Researcher: The target is an N-acetyltransferase domain-containing protein from Bacillus: MKEKLTKIPLHLQDFQNLKLLLEEIIQDEIEMIEGFSKYTLHISSKESKVTINLRSEFFPNPYLAIAAISIIPSNQGKGSIVLEWFKTFAKEKGFKRLVLQEVITEEGYRFALKNGFSKHVSLYEEMFGKPNRFEGDYELYL

The starting minibinder is: NEEEFEEGISKEFFDMAVEIFKIVNGKSKKMKKKFEKIFIRHVKEAGVKDPEKLLEKVKKKAN

Structure prediction before any mutation:
Amino acid sequence: MKEKLTKIPLHLQDFQNLKLLLEEIIQDEIEMIEGFSKYTLHISSKESKVTINLRSEFFPNPYLAIAAISIIPSNQGKGSIVLEWFKTFAKEKGFKRLVLQEVITEEGYRFALKNGFSKHVSLYEEMFGKPNRFEGDYELYL
Amino acid sequence: NEEEFEEGISKEFFDMAVEIFKIVNGKSKKMKKKFEKIFIRHVKEAGVKDPEKLLEKVKKKAN
Repeated sequence: MKEKLTKIPLHLQDFQNLKLLLEEIIQDEIEMIEGFSKYTLHISSKESKVTINLRSEFFPNPYLAIAAISIIPSNQGKGSIVLEWFKTFAKEKGFKRLVLQEVITEEGYRFALKNGFSKHVSLYEEMFGKPNRFEGDYELYL
Repeated sequence: NEEEFEEGISKEFFDMAVEIFKIVNGKSKKMKKKFEKIFIRHVKEAGVKDPEKLLEKVKKKAN
């Protein structure tokens, strides 16, 4: 039987272990709220110690997009720990890629490369243009 | 209802590929070969079993 590829919903119950991990990291409560659809999830804490925005996308195949990730204080390895959780989760759920969206700082760029991501270049960009800066989306094949 | 695609890629990606081929088909053999190579790589990475068959569908739709 031929596999059909569809968007993968982000069910709150699937993220309970992430909630516990994040609460241990910041020693405070984590709130998780379904976004505008079953394909978006917002994760936050008081005082913005944690901000993580997730999107389930499908182009050309299912991928889990991290549209924002911030864990304060930064540069203590906590982002990489959380990212490893996402890699395992995304692979288990059938996502083909994990994507860090809208990387705009050198720090974000180095974080992406350190964690095995490479700059995403779409079919259109490969045909008609070149990235000339590090800013953009970064992807990791699972 | 969610959009489904039986060839292993999204309809949005397929439609984009068709539009790109419309552009390059009128330019040069070099651009067409570049498109074919890059398209095949993208769909192989996406797990498509028969990339050349899918490429022919893109070409047919673009004409």

Modeller: The structures and binding effects are computed, not measured, and could be mistaken.

Researcher: How do E6R and F13N in the binder affect binding?

Modeller: Unfavourably: predicted binding suffers. F13, in the binder's first helix, rests against target F59, P60 and L123, while loop residue E6 only grazes target K2. The variant cannot be placed reliably. Putting a small polar group on that greasy patch is the likelier cause, though the changes come together. The starting design remains the baseline.

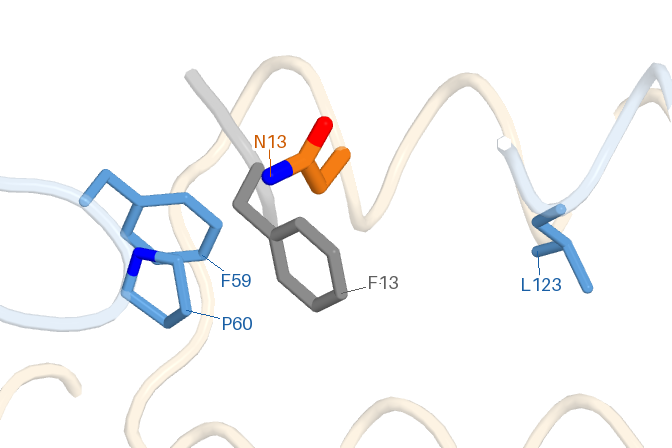
Binder F13N beside target F59, P60 and L123, with the old side chain gray, the new one orange and target residues blue. Only one of the repeated predictions is pictured each time, with dashes for its possible hydrogen bonds; some don't hold up in repeat predictions, and the text doesn't count them.

Researcher: After I9V, I20V and H42W, does it bind more or less avidly?

Modeller: More avidly, the prediction suggests. In the second helix, W42 keeps histidine's contacts with target S122 and L123 and a hydrogen bond to E126, and its larger ring also reaches target F59, P60 and H120. Binder position 9 moves from target P60 to F59, and position 20 trades target L123 for M127. The pose shifts, costing binder S10 its backbone hydrogen bond to target P60. Tryptophan's reach may help, but its share is unknown. All three changes enter the baseline.

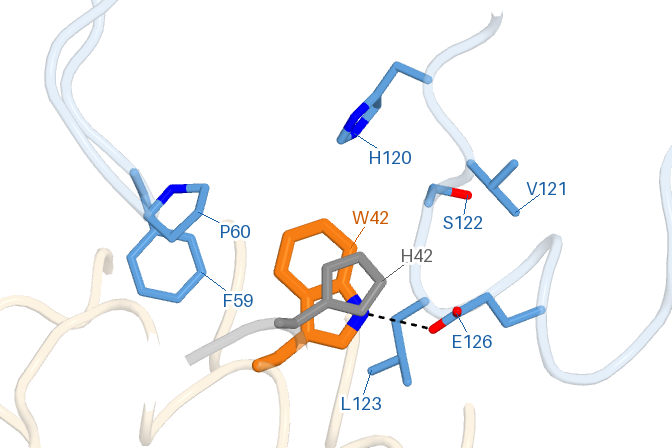
Binder H42W among target F59, P60, H120, S122, L123 and E126.

Researcher: Is the I38L, N63Q variant an upgrade or a downgrade?

Modeller: A predicted upgrade. In the second helix, L38 retains target L123 and E126 and adds M127, perhaps because leucine branches farther from the backbone. Binder M16 gains target Y124, while binder K34 loses a hydrogen bond to the backbone of target M127. Position 63 makes no lasting contact either way. Both changes carry forward.

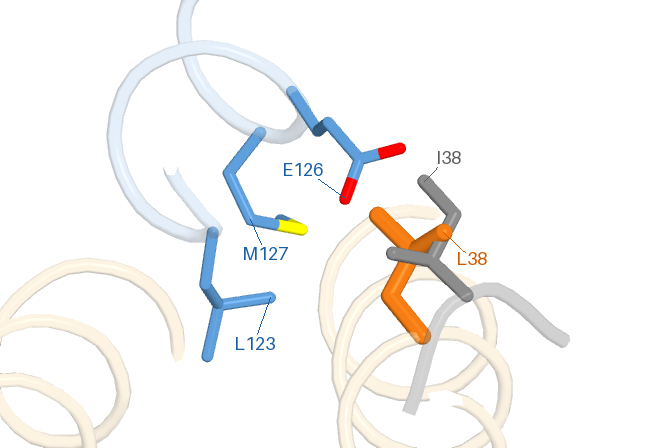
Binder I38L beside target L123, E126 and M127.

Researcher: Is binding lost with F35V and A46E?

Modeller: Yes, predicted binding declines sharply. In the baseline's second helix, F35 lies against target M127, and A46 against target F59 and P60. No dependable complex emerges for the variant. Valine may be too short, or glutamate may push charge onto a nonpolar surface. Neither is kept.

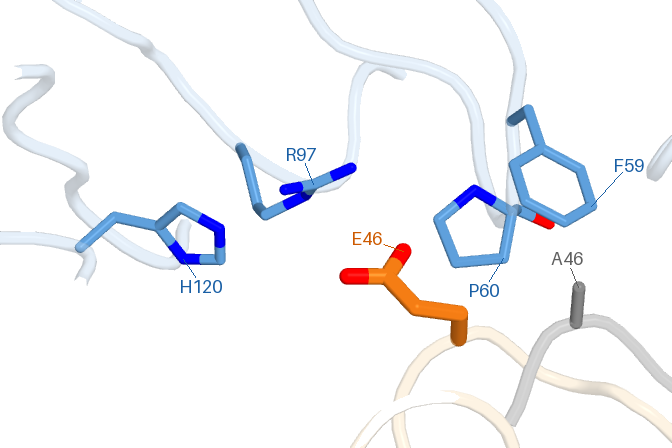
Binder A46E near target F59, P60, R97 and H120.

Researcher: Would a V24L, R41H variant lose grip on the target?

Modeller: Yes, its grip is expected to loosen greatly. Binder V24 normally meets target F128, and binder R41 forms a salt bridge with target E126. Histidine, shorter and mostly uncharged, would struggle to replace that bridge, and leucine might crowd F128. Both ideas are inferences, since the variant's placement is uncertain. The baseline stands.

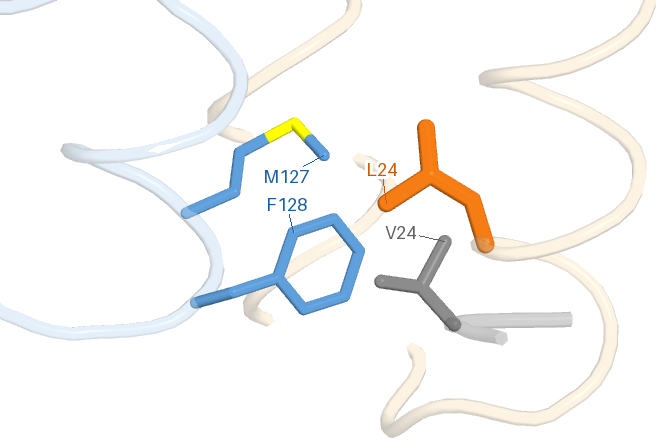
Binder V24L beside target M127 and F128.

Researcher: What is the effect of E6R with F39L?

Modeller: Neutral: predicted binding is about the same. Position 6 loses a faint contact with target K4, and position 39 skims target L123 with either side chain. Binder W42 loses target F59 and binder E45 loses target P60, at little apparent cost. The baseline stays, and the tolerance of E6R here points to F13N as the earlier problem.

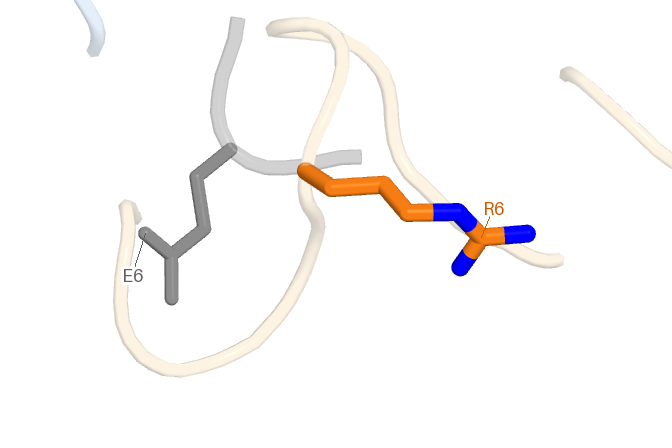
Binder E6R, with the old binder laid onto the new pose and no target residue close enough to draw.

Researcher: With A17L and F35L, is binding more or less avid?

Modeller: Far less avid, as modelled, with no trustworthy bound arrangement. A17, in the first helix, only brushes target L123, so leucine may lack room there. Leucine at 35 stays hydrophobic but gives up the flat ring that meets target M127. Either could be responsible, and both are dropped.

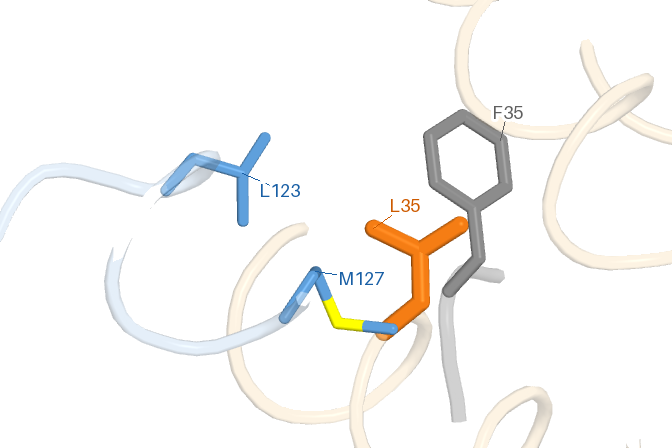
Binder F35L beside target L123 and M127.

Researcher: Are V24E, R41K and A46S together an upgrade or a downgrade?

Modeller: A large predicted downgrade, leaving the new contacts unresolved. The changes put charge where binder V24 meets target F128, and a hydroxyl where binder A46 meets target F59 and P60. Burying either is generally costly. Lysine stays positive but may pair with target E126 less well than arginine does. None is kept.

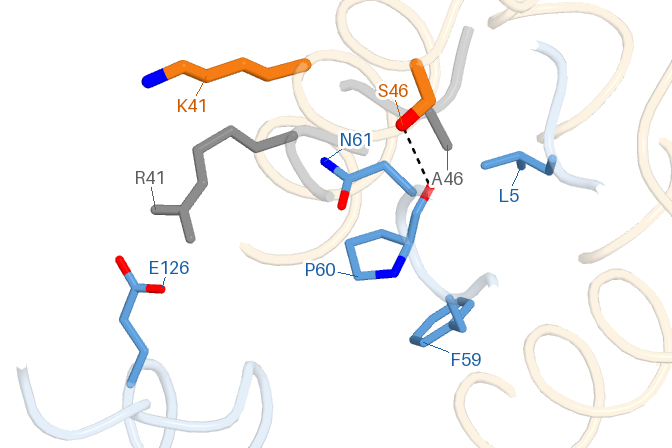
Binder A46S and R41K with target L5, F59, P60, N61 and E126.

Researcher: Is binding lost with F13W and E45L?

Modeller: Yes, computed binding falls steeply. W13 still touches target F59 and L123. L45 keeps target P60, while its backbone hydrogen bond switches from target K2 to N61. Binder M16 loses target Y124, and binder W42 loses target F59. The bulkier ring may disturb neighbouring packing, but these modest differences don't fully explain the drop. The baseline holds.

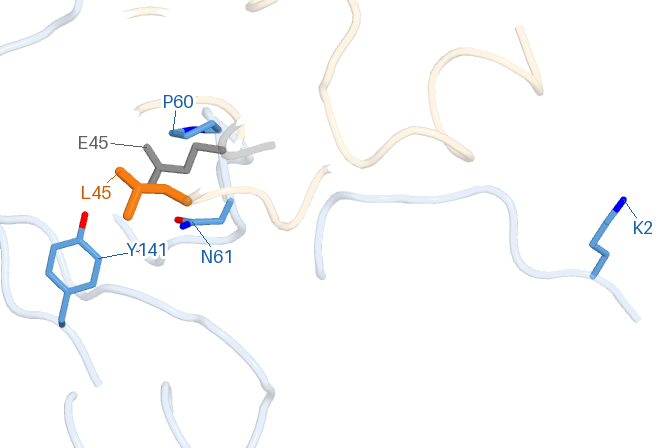
Binder E45L near target K2, P60, N61 and Y141.

Researcher: Would E6P and V20I loosen its grip?

Modeller: No, its grip is predicted to tighten. Restoring isoleucine in the first helix adds target L123 to valine's contacts with Y124, M127 and F128, so the extra carbon plausibly fills a hydrophobic gap. P6 gives up the glancing contact with target K4 but might stiffen its loop. Both join the baseline.

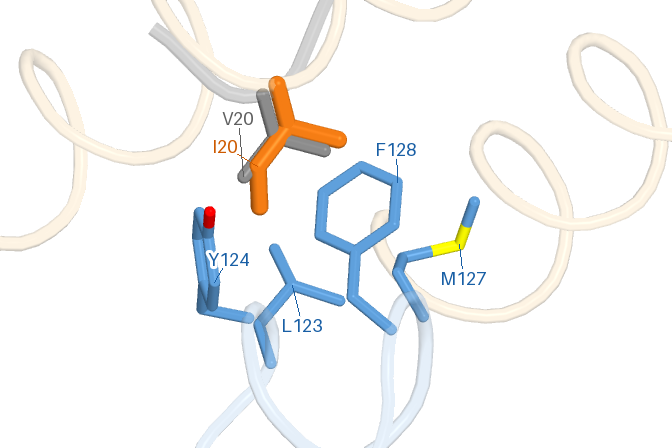
Binder V20I among target L123, Y124, M127 and F128.

Researcher: How would you characterise S10T with I20D?

Modeller: Very unfavourable: predicted binding suffers badly, and the binder finds no convincing position. Aspartate puts a charge where I20 nestles among target L123, Y124, M127 and F128, probably a heavy penalty. Threonine also adds a branch where loop residue S10 meets target F58 and F59. Neither carries forward.

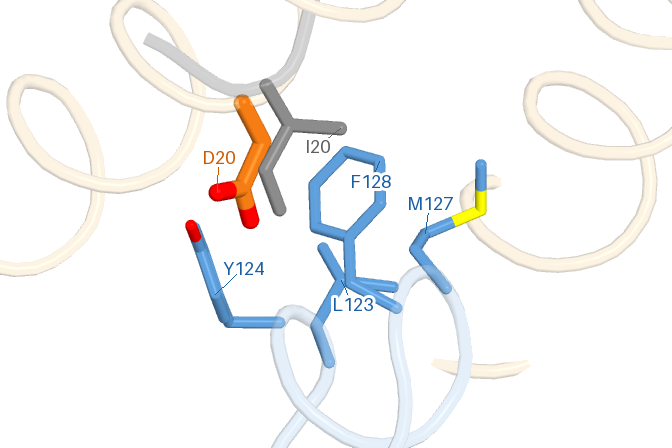
Binder I20D, laid onto the earlier design's pose, with target L123, Y124, M127 and F128.

Researcher: After M31L, F35V and A46W, does it bind more or less avidly?

Modeller: Much less avidly, by prediction. These second-helix sites normally meet the target at F128, M127 and the F59–P60 pair, respectively. Tryptophan may overfill alanine's space, while the other two lose reach. Without a reliable structure or separate changes, the cause stays open. The baseline is unchanged.

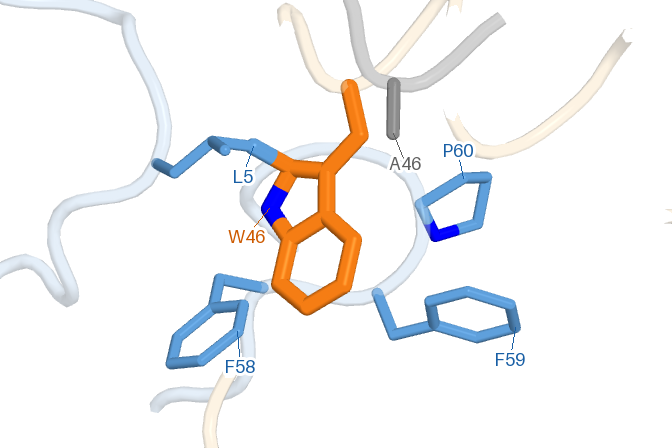
Binder A46W near target L5, F58, F59 and P60.

Researcher: Is G8N with F13A an upgrade or a downgrade?

Modeller: A severe predicted downgrade, with the docking left uncertain. Alanine removes the ring that covers target F59 and L123, echoing F13N. Binder G8 lightly brushes target L5, F58 and F59, and replacing it may also restrict the loop. Both are discarded.

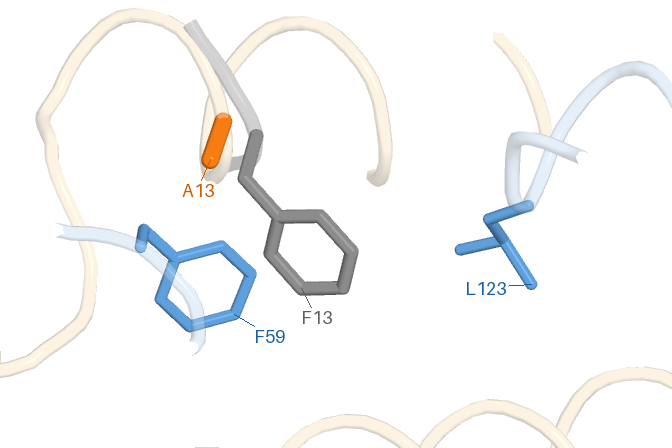
Binder F13A, laid onto the earlier design's pose, with target F59 and L123.

Researcher: Do G8Y and I20N cost binding?

Modeller: Yes, modelled binding drops heavily, and no clear binding mode remains. Asparagine is neutral, so polarity even without charge may be unwelcome in the target cluster around L123 and F128. Tyrosine could also crowd the loop where glycine skirts the target. The baseline stays.

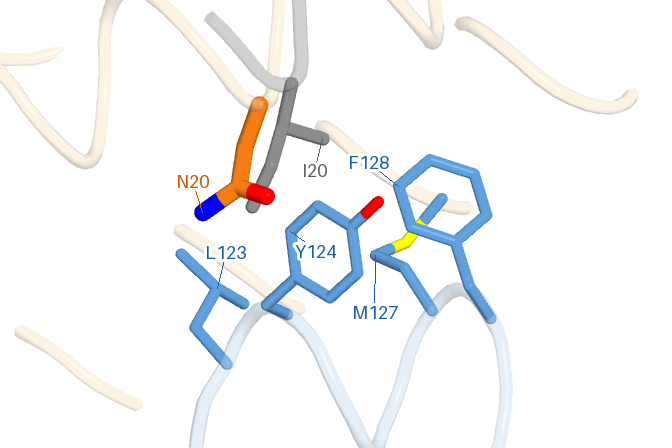
Binder I20N, laid onto the earlier design's pose, with target L123, Y124, M127 and F128.

Researcher: Would a K34E, A46M variant lose grip?

Modeller: Yes, its predicted grip is far looser, and its position is in doubt. Binder K34 lies along target M127 and donates a hydrogen bond to the backbone of target E126. A glutamate side chain cannot do that and might repel E126. Methionine, though nonpolar, may be too large against target F59 and P60. Neither is retained.

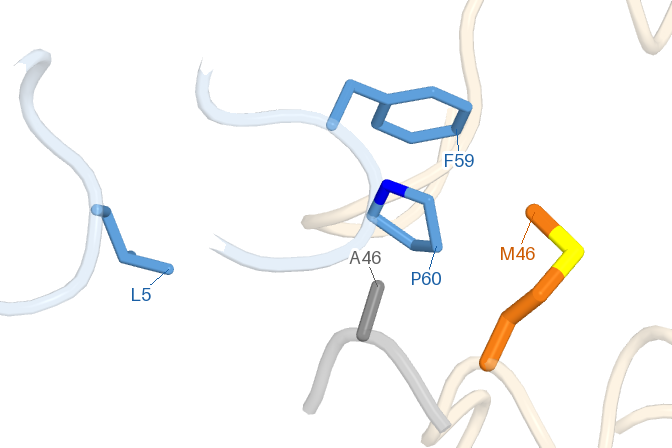
Binder A46M beside target L5, F59 and P60.

Researcher: What effect do K22R and L54A have?

Modeller: A favourable one: predicted binding improves. Neither position 22, in the first helix, nor 54, in the third, touches the target consistently before or after. Binder E7 gains a salt bridge with target K4, while binder E12 approaches the like-charged target E57. Any benefit seems indirect, and the contacts don't establish its cause. Both changes are kept.

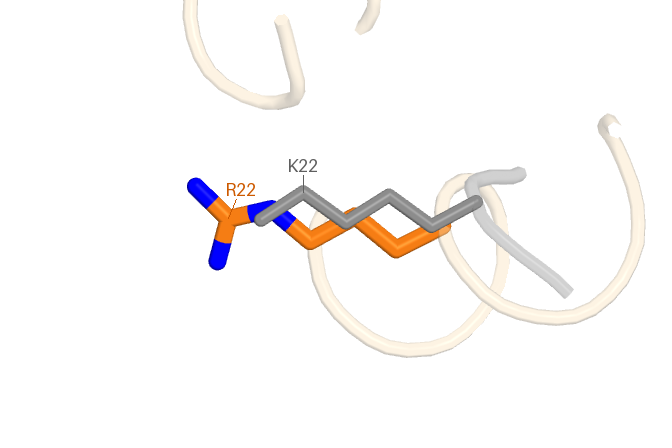
Binder K22R, with no target residue near enough to draw.

Researcher: Which design is best overall?

Modeller: The one carrying E6P, I9V, K22R, I38L, H42W, L54A and N63Q. Its interface is confidently modelled, and it is predicted to bind far better than the start: NEEEFPEGVSKEFFDMAVEIFRIVNGKSKKMKKKFEKLFIRWVKEAGVKDPEKALEKVKKKAQ

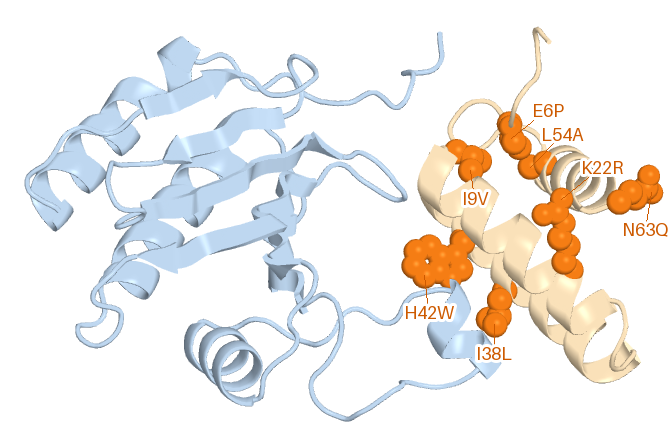
The whole final complex, with the target pale blue, the binder pale orange and side chains that differ from the start as orange spheres.

Researcher: What does this target want from a binder?

Modeller: The predictions favour hydrophobic cover over two target patches. Around target F59 and P60, that means binder V9, phenylalanine at 13, a broad tryptophan at 42 and a small alanine at 46. Across target L123, Y124, M127 and F128, it means isoleucine at 20 and leucine at 38, supported by binder M16, I23, V24, M31 and the ring of F35. Polar contacts border these patches: binder K34, R41 and W42 engage target E126, while binder E7 and E12 pair with target K4 and R55.

The predictions argue against polar residues at 20, shrinking F13 or F35, and replacing V24, R41 or A46. Extra bulk is no general remedy, since variants with tryptophan at 13 or 46 fare poorly. Because every variant combines changes, these preferences for individual positions remain inferences.